# Designing a minibinder for an Imm42 family immunity protein

The target is an Imm42 family immunity protein from Capnocytophaga.

Target sequence: MKNSIILGKKDVFCIEAELRQMQEYIFINYCLWGKGKMIGDNTVTTLLSSAKRMIEKVLDKKGNRKLSKEISSYSAKDITDYFMDFLWNESSELSNDIGSCNDECFQGFYLFLIEEKGYDWLLIKDENTEAYIDVKIPSNYIYVVFENFLKWIEQSTILVLRSFLEEKGGIH

Starting binder: MTEKQEEAIKKALEINLINQLLAIVVEMLVKKSKSKKEQNELRQKFNDIADGDFDEDDKEKAKALIELAEEALES

Predicted complex (target, then binder):
């Protein structure tokens, strides 16, 4: 059984992931790629259920990530800073936030998504290096990658379950 | 620790992992379900398995849930 996958293209947008079992938990190590740069830290282990929940939140807000008129003329950096400031100063959810500091693998990363006409715009601040990254990605491409990632997680969970249920005669 | 104690611990850990994976599968099925009645039935089926010792009856119930999940992913 393949425990790893690469979904998408690293020079556009992709997710790189590997499943790991440790004792009574199943974990996932994953990162994103945008513009050929790794986003996050795939050496840091995340609970599979936590990653799945984050992916579902990303997909649930599809169609609700348009840029407000007030900041539509801002540069990528200024929009990123505006969203970071919003997270620090407001108690309400920001639909453009797709996982800023959510899991340990994204500690020190701010991740925002904007749905523009003709493309989806990924904005990242890596506080570990003070780097700003922005990637304009074909419309819907990111959502297809996340949908395929969710499907892979669900399929992998089922395969692992089948393996356990059929191993009574084959366990060690 | 004896070999028998080690085997019992390994088995208990495996059952816990199976139940955690089943919870993921059941919540996937619940999310795809259109009725509260079906959602409650799915959760009850999981709880019945999780409350047991994962005997052959529990194993067959788990296989039935997995079959439903496989069908749901094909759609």

Every structure and effect on binding described here is a model's prediction, not a measurement.

## Ile18→Gln/Leu22→Gln

What happens when two residues in the binder's first helix become glutamine?

Result: The mutant is far less likely to bind, by the model, and the starting design remains the parent. Binder Ile18 and Leu22 originally rest against target Phe164 and Leu161, respectively, but the mutant cannot be placed reliably. Polar amides probably suit this oily surface poorly.

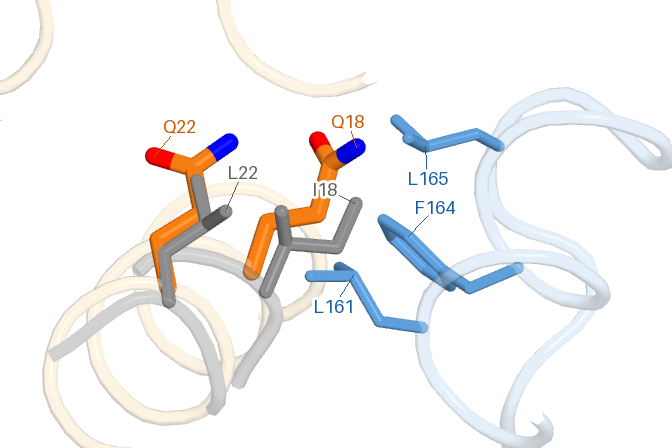
Ile18→Gln/Leu22→Gln beside target Leu161, Phe164 and Leu165, with old side chains gray, new ones orange and target residues blue. In every panel, a dashed line is a polar contact in that particular model; the description keeps to bonds found in a majority of the models.

## Lys63→Met/Leu73→Met

How do two methionines fare in the third helix?

Result: The modelled interface improves, and this mutant becomes the parent. Met63 keeps the lysine's contact with target Leu165, plausibly a better match without the charge. Met73 touches target Lys151 and Gln155, whereas leucine touched Glu154, Gln155 and Ile158. Either mutation could account for the gain.

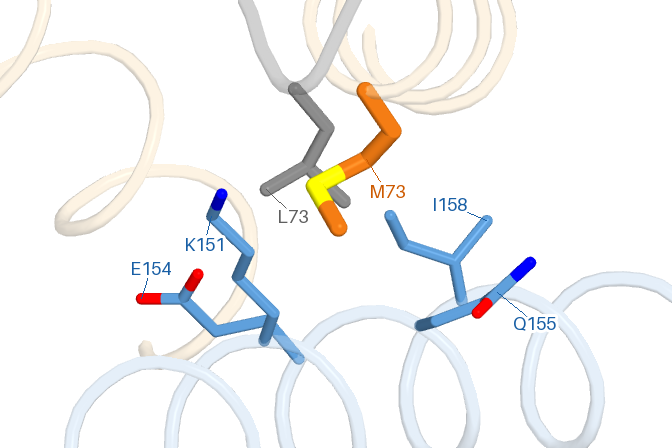
Leu73→Met with target Lys151, Glu154, Gln155 and Ile158.

## Leu21→Arg

What does arginine do midway along the first helix?

Result: It is computed to be highly unfavorable, so Leu21 stays. The leucine nestles among target Ile26, Thr157 and Leu161; with arginine, no dependable binding arrangement emerges. Burying a charge in this largely nonpolar site is the likely cost.

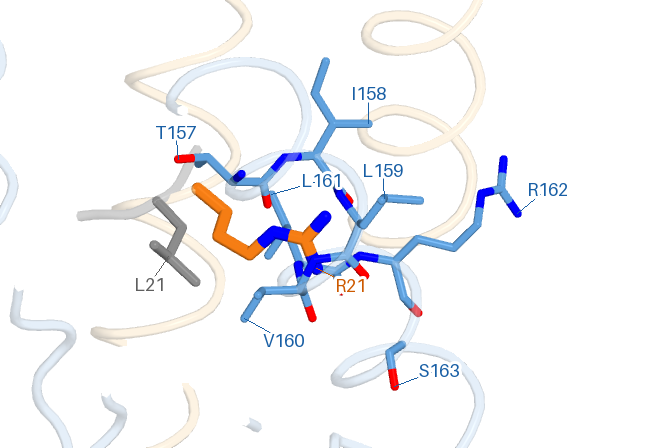
Leu21→Arg overlaid on the parent's pose, with target Thr157, Val160 and Leu161.

## Ile18→Leu/Ala69→Leu

Does leucine suit positions 18 and 69?

Result: The modelled interface deteriorates sharply, and the parent stands. Binder Ile18 reaches target Leu161, Phe164, Leu165 and Ile171, while Leu18 retains only Phe164 and Leu165. Leu69 meets target Ile158, as alanine did, but nearby binder Met73 loses its contacts. A poorer fit at 18, crowding at 69, or both may be responsible.

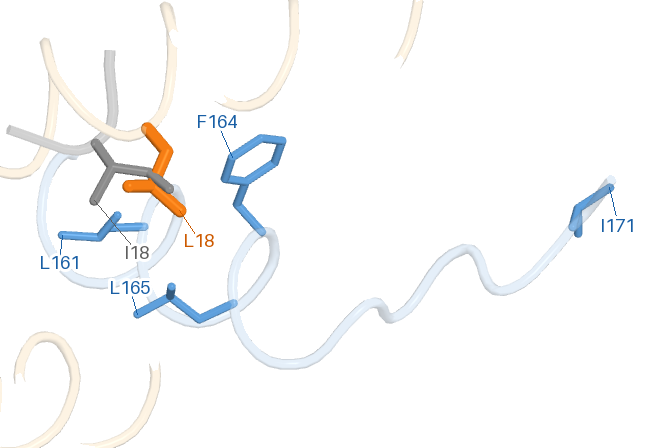
Ile18→Leu with target Leu161, Phe164, Leu165 and Ile171.

## Ile18→Trp/Ala62→Leu

What follows from enlarging residues in both the first and third helices?

Result: By the model, binding is far less likely, and neither mutation is kept. In the parent, Ile18 fits the target patch around Phe164, and Ala62 just grazes target Leu165. The mutant's placement is uncertain, perhaps because the added bulk prevents a close approach.

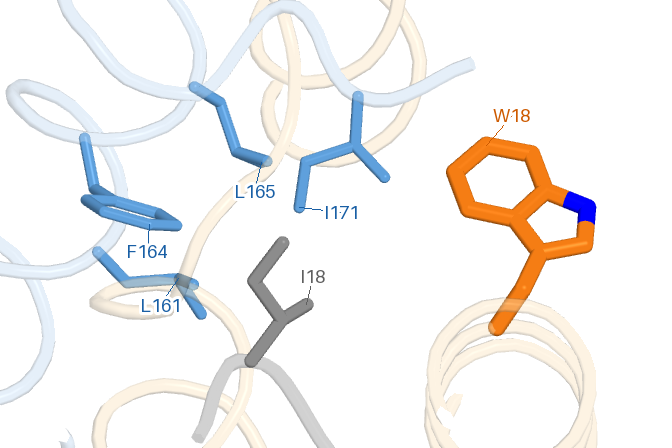
Ile18→Trp overlaid on the parent's pose, with target Leu161, Phe164, Leu165 and Ile171.

## Ala62→Leu

What does Leu62 do alone?

Result: It is computed to be roughly neutral, and the parent keeps alanine. Leucine makes fuller contact with target Leu165, but binder Ile18 loses Leu165 and Ile171, and binder Leu22 loses Leu161, so gains and losses may cancel. This tolerance points to Trp18 as the main problem in the previous mutant.

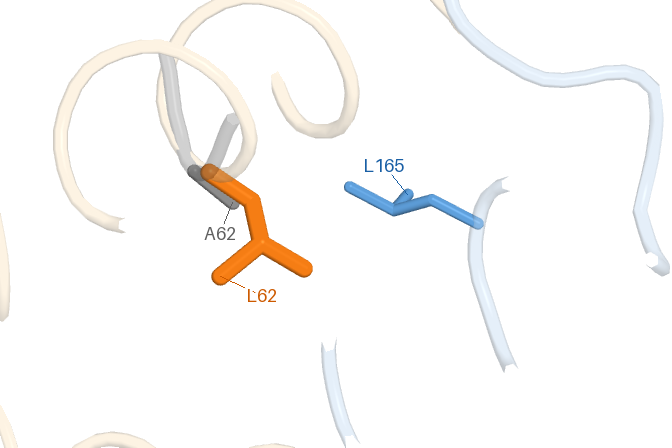
Ala62→Leu beside target Leu165.

## Leu22→Ile/Ala62→Val

How do side chains that branch near the backbone behave here?

Result: The pair is computed to be unfavorable and is dropped. Ile22 touches target Leu161 as leucine did, and Val62 extends alanine's reach to Leu161 as well as Leu165, while binder Ile18 loses Leu165. The contacts give no clear explanation, though both new residues favor helices less than those they replace.

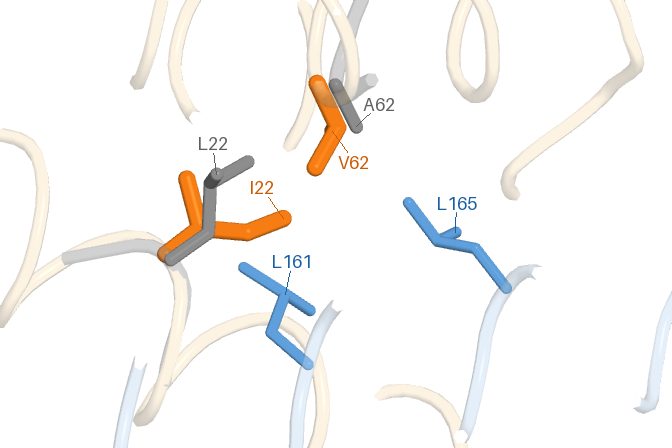
Leu22→Ile/Ala62→Val with target Leu161 and Leu165.

## Ile24→Phe/Phe54→Leu

What if the first helix gains an aromatic ring and a binder loop loses one?

Result: The modelled interface holds about level, and the parent is retained. Phe24 keeps the isoleucine's contact with target Thr157 but loses Lys52. Leu54 lies against target Leu165, as phenylalanine did. Both sites seem to accept another hydrophobic shape, unless opposing effects cancel.

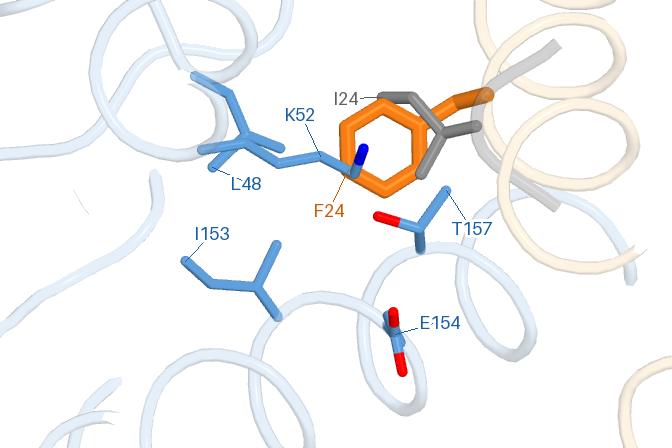
Ile24→Phe with target Leu48, Lys52 and Thr157.

## Glu14→Asp

Does shortening an acidic side chain in the first helix matter?

Result: The mutant is about as likely to bind, by the model, so Glu14 stays. Aspartate preserves the contact with target Phe164 and adds a salt bridge to target Lys168. Such a pair near the target's chain end may gain little over interacting with water.

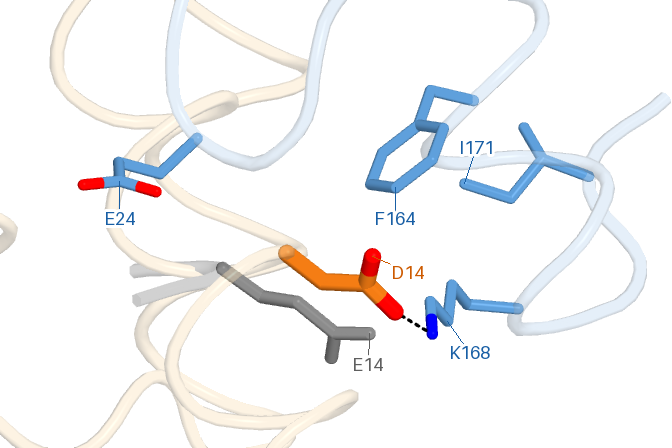
Glu14→Asp with target Phe164 and Lys168.

## Met63→Leu

How does leucine compare with methionine at 63?

Result: The exchange is computed to make little difference and is not carried forward. Both side chains lean on target Leu165, and binder Leu17 picks up target Phe164. Either nonpolar shape appears adequate here.

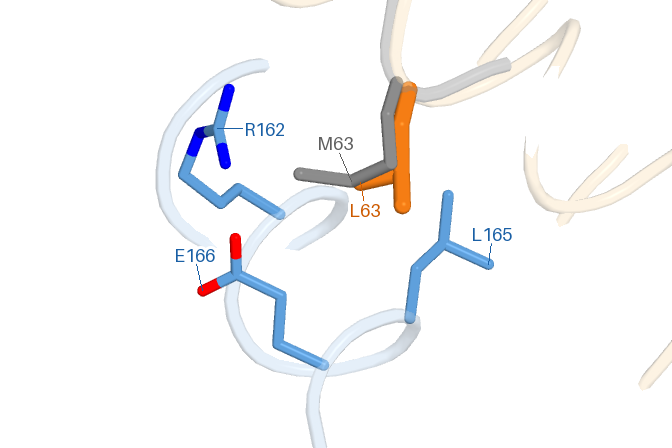
Met63→Leu with target Arg162, Leu165 and Glu166.

## Met28→Arg

What comes of a positive charge late in the first helix?

Result: The modelled interface deteriorates greatly, and Met28 stays. Arginine keeps methionine's contact with target Glu154 and even forms a salt bridge to it, so the contacts do not explain the loss. Possibly the bridge cannot repay the cost of stripping water from the charges.

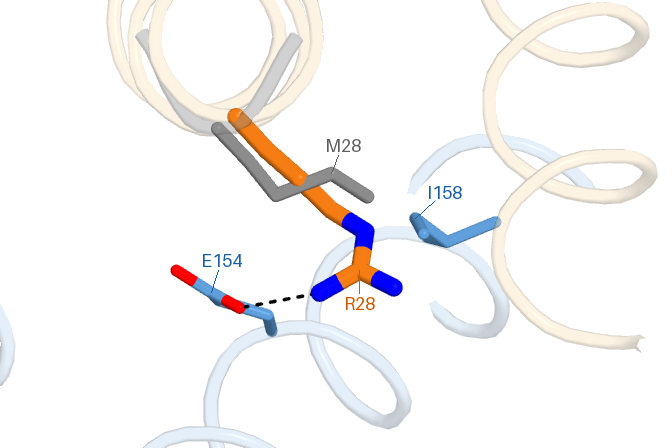
Met28→Arg with target Glu154 and Ile158.

## Leu22→Arg/Lys59→Asp

How does the binder respond to a new charge in its first helix and a reversed one in its third?

Result: The model makes this mutant far less likely to bind, and the parent is unchanged. Leu22 originally covers target Leu161, and Lys59 hydrogen-bonds to the backbone of target Leu165. The mutant has no trustworthy docked structure. Arginine probably mismatches the nonpolar surface, and aspartate cannot donate that hydrogen bond, but their effects cannot be separated.

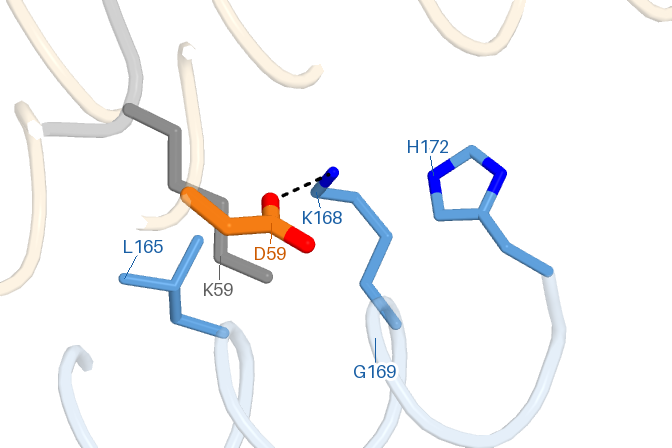
Lys59→Asp with target Leu165 and Lys168.

## Asn16→Lys/Ile66→Val

What about a lysine in the first helix and a smaller residue in the third?

Result: The combination is computed to be favorable and becomes the parent. Where Asn16 had no consistent partner, Lys16 lies against Glu24 in a target loop, whose charge it may complement. Val66 retains isoleucine's contacts with target Leu161 and Arg162. Binder Leu17 also regains target Tyr25, Ile26 and Phe164, suggesting better seating that could stem from either mutation.

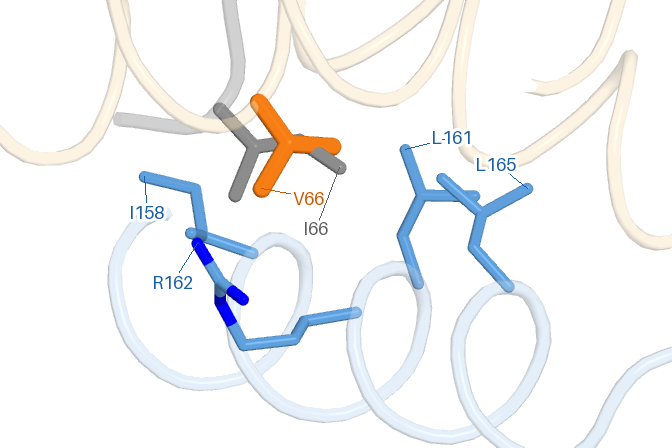
Ile66→Val with target Ile158, Leu161, Arg162 and Leu165.

## Leu17→Ile

Does moving a single methyl group change anything?

Result: The modelled interface improves, making this the new parent. Ile17 keeps leucine's contacts with target Gln21, Glu24, Ile26 and Phe164, giving up Tyr25. Meanwhile binder Ile18 gains target Leu165, binder Gln20 gains target Ile26, and binder Ile24 gains target Ser49, although binder Leu21 loses Phe164. Isoleucine's shape may let the whole helix settle more snugly.

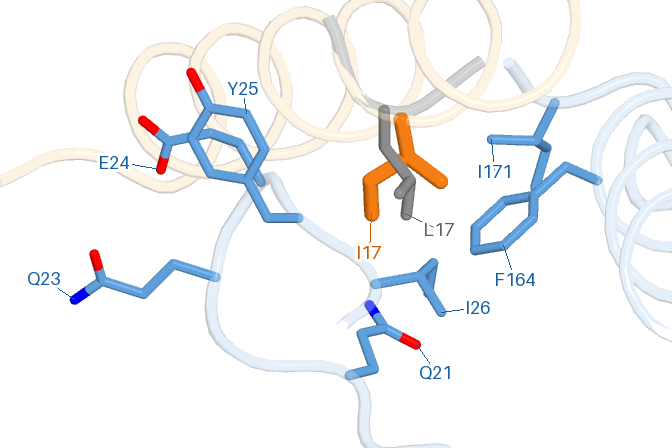
Leu17→Ile with target Gln21, Glu24, Tyr25, Ile26 and Phe164.

## Ile17→Phe/Leu21→Tyr

How do two aromatic rings a helical turn apart fare?

Result: They are computed to be strongly unfavorable, and the parent stands. Phe17 trades all of isoleucine's partners for target Tyr25. Tyr21 keeps target Thr157 and Leu161 and hydrogen-bonds to the Ile26 backbone, but loses leucine's packing against Ile26 and Val160. Binder Leu13 and Lys16 leave target Glu24, and the like-charged binder Glu14 approaches it. One or both rings probably displace the helix.

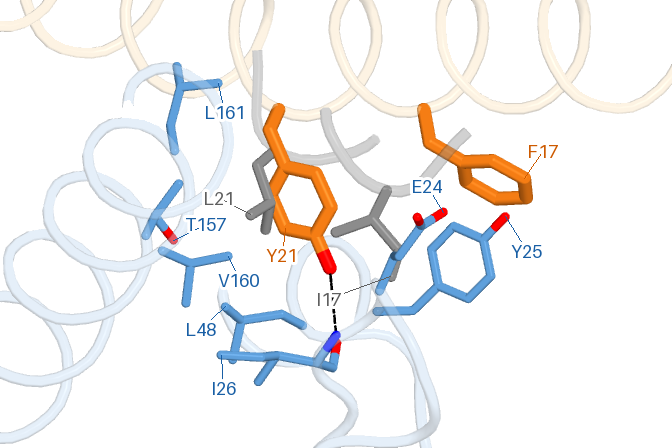
Ile17→Phe/Leu21→Tyr with target Glu24, Tyr25, Ile26, Thr157, Val160 and Leu161.

## Met63→His/Met73→Trp

What happens when rings replace both methionines in the third helix?

Result: Binding is about equally likely, by the model, and the methionines stay. His63 still touches target Leu165 and adds a hydrogen bond to target Arg162. Trp73 keeps target Glu154 and Ile158, loses Gln155, and hydrogen-bonds to Glu154. These positions seem roomy, and the new bonds may merely replace bonds to water.

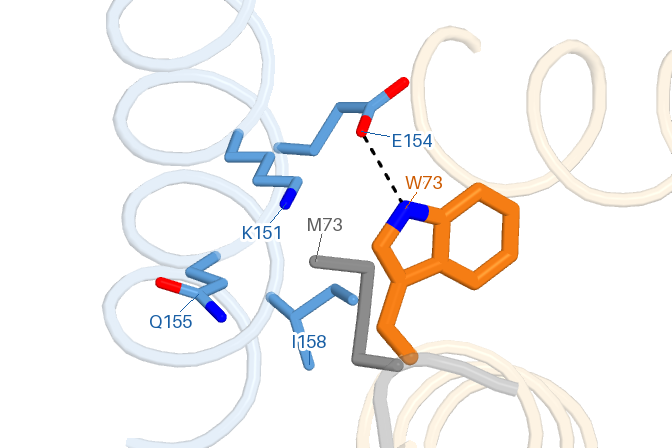
Met73→Trp with target Lys151, Glu154, Gln155 and Ile158.

## The final design

The best design carries Asn16→Lys/Leu17→Ile/Lys63→Met/Ile66→Val/Leu73→Met. By the model, it is far more likely to bind than the starting design, and its interface is predicted with confidence.

Final binder: MTEKQEEAIKKALEIKIINQLLAIVVEMLVKKSKSKKEQNELRQKFNDIADGDFDEDDKEKAMALVELAEEAMES

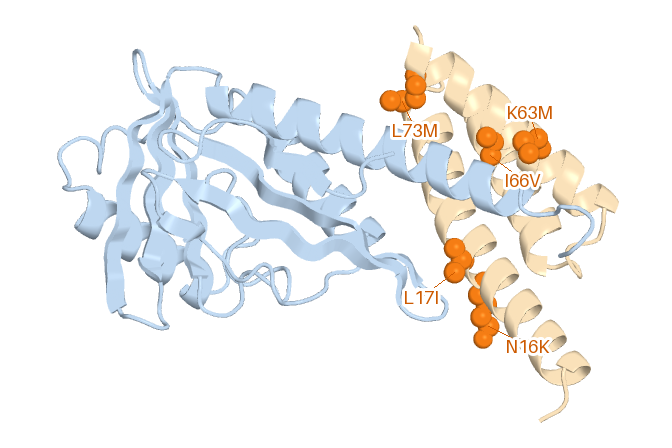
The final complex, with the target pale blue, the binder pale orange and side chains that differ from the start as orange spheres.

## What this target wants

The predictions favor a close hydrophobic fit along the target helix bearing Ile158, Leu161, Phe164 and Leu165, and against the strand residue Ile26. Binder positions 17, 18, 21 and 22 form the core, best served among those tried by isoleucine, isoleucine, leucine and leucine. Mutants with polar, charged or aromatic residues there all fare much worse, though most carry two mutations, and even those with Leu18 or Ile22 lose ground.

Around this core, the favored design has binder Met28 and Ala69 against target Ile158, Val66 against target Leu161, Lys16 beside target Glu24, and Lys59 beside target Leu165. It also retains salt bridges from binder Lys31 to target Glu56 and from binder Glu70 to target Arg162. Binder positions 24, 54, 62, 63 and 73 are more accommodating, with nonpolar residues a sound default.

The predictions argue against arginine at 21 or 28, and against adding salt bridges or hydrogen bonds for their own sake. They favor modest changes that keep the first helix closely seated.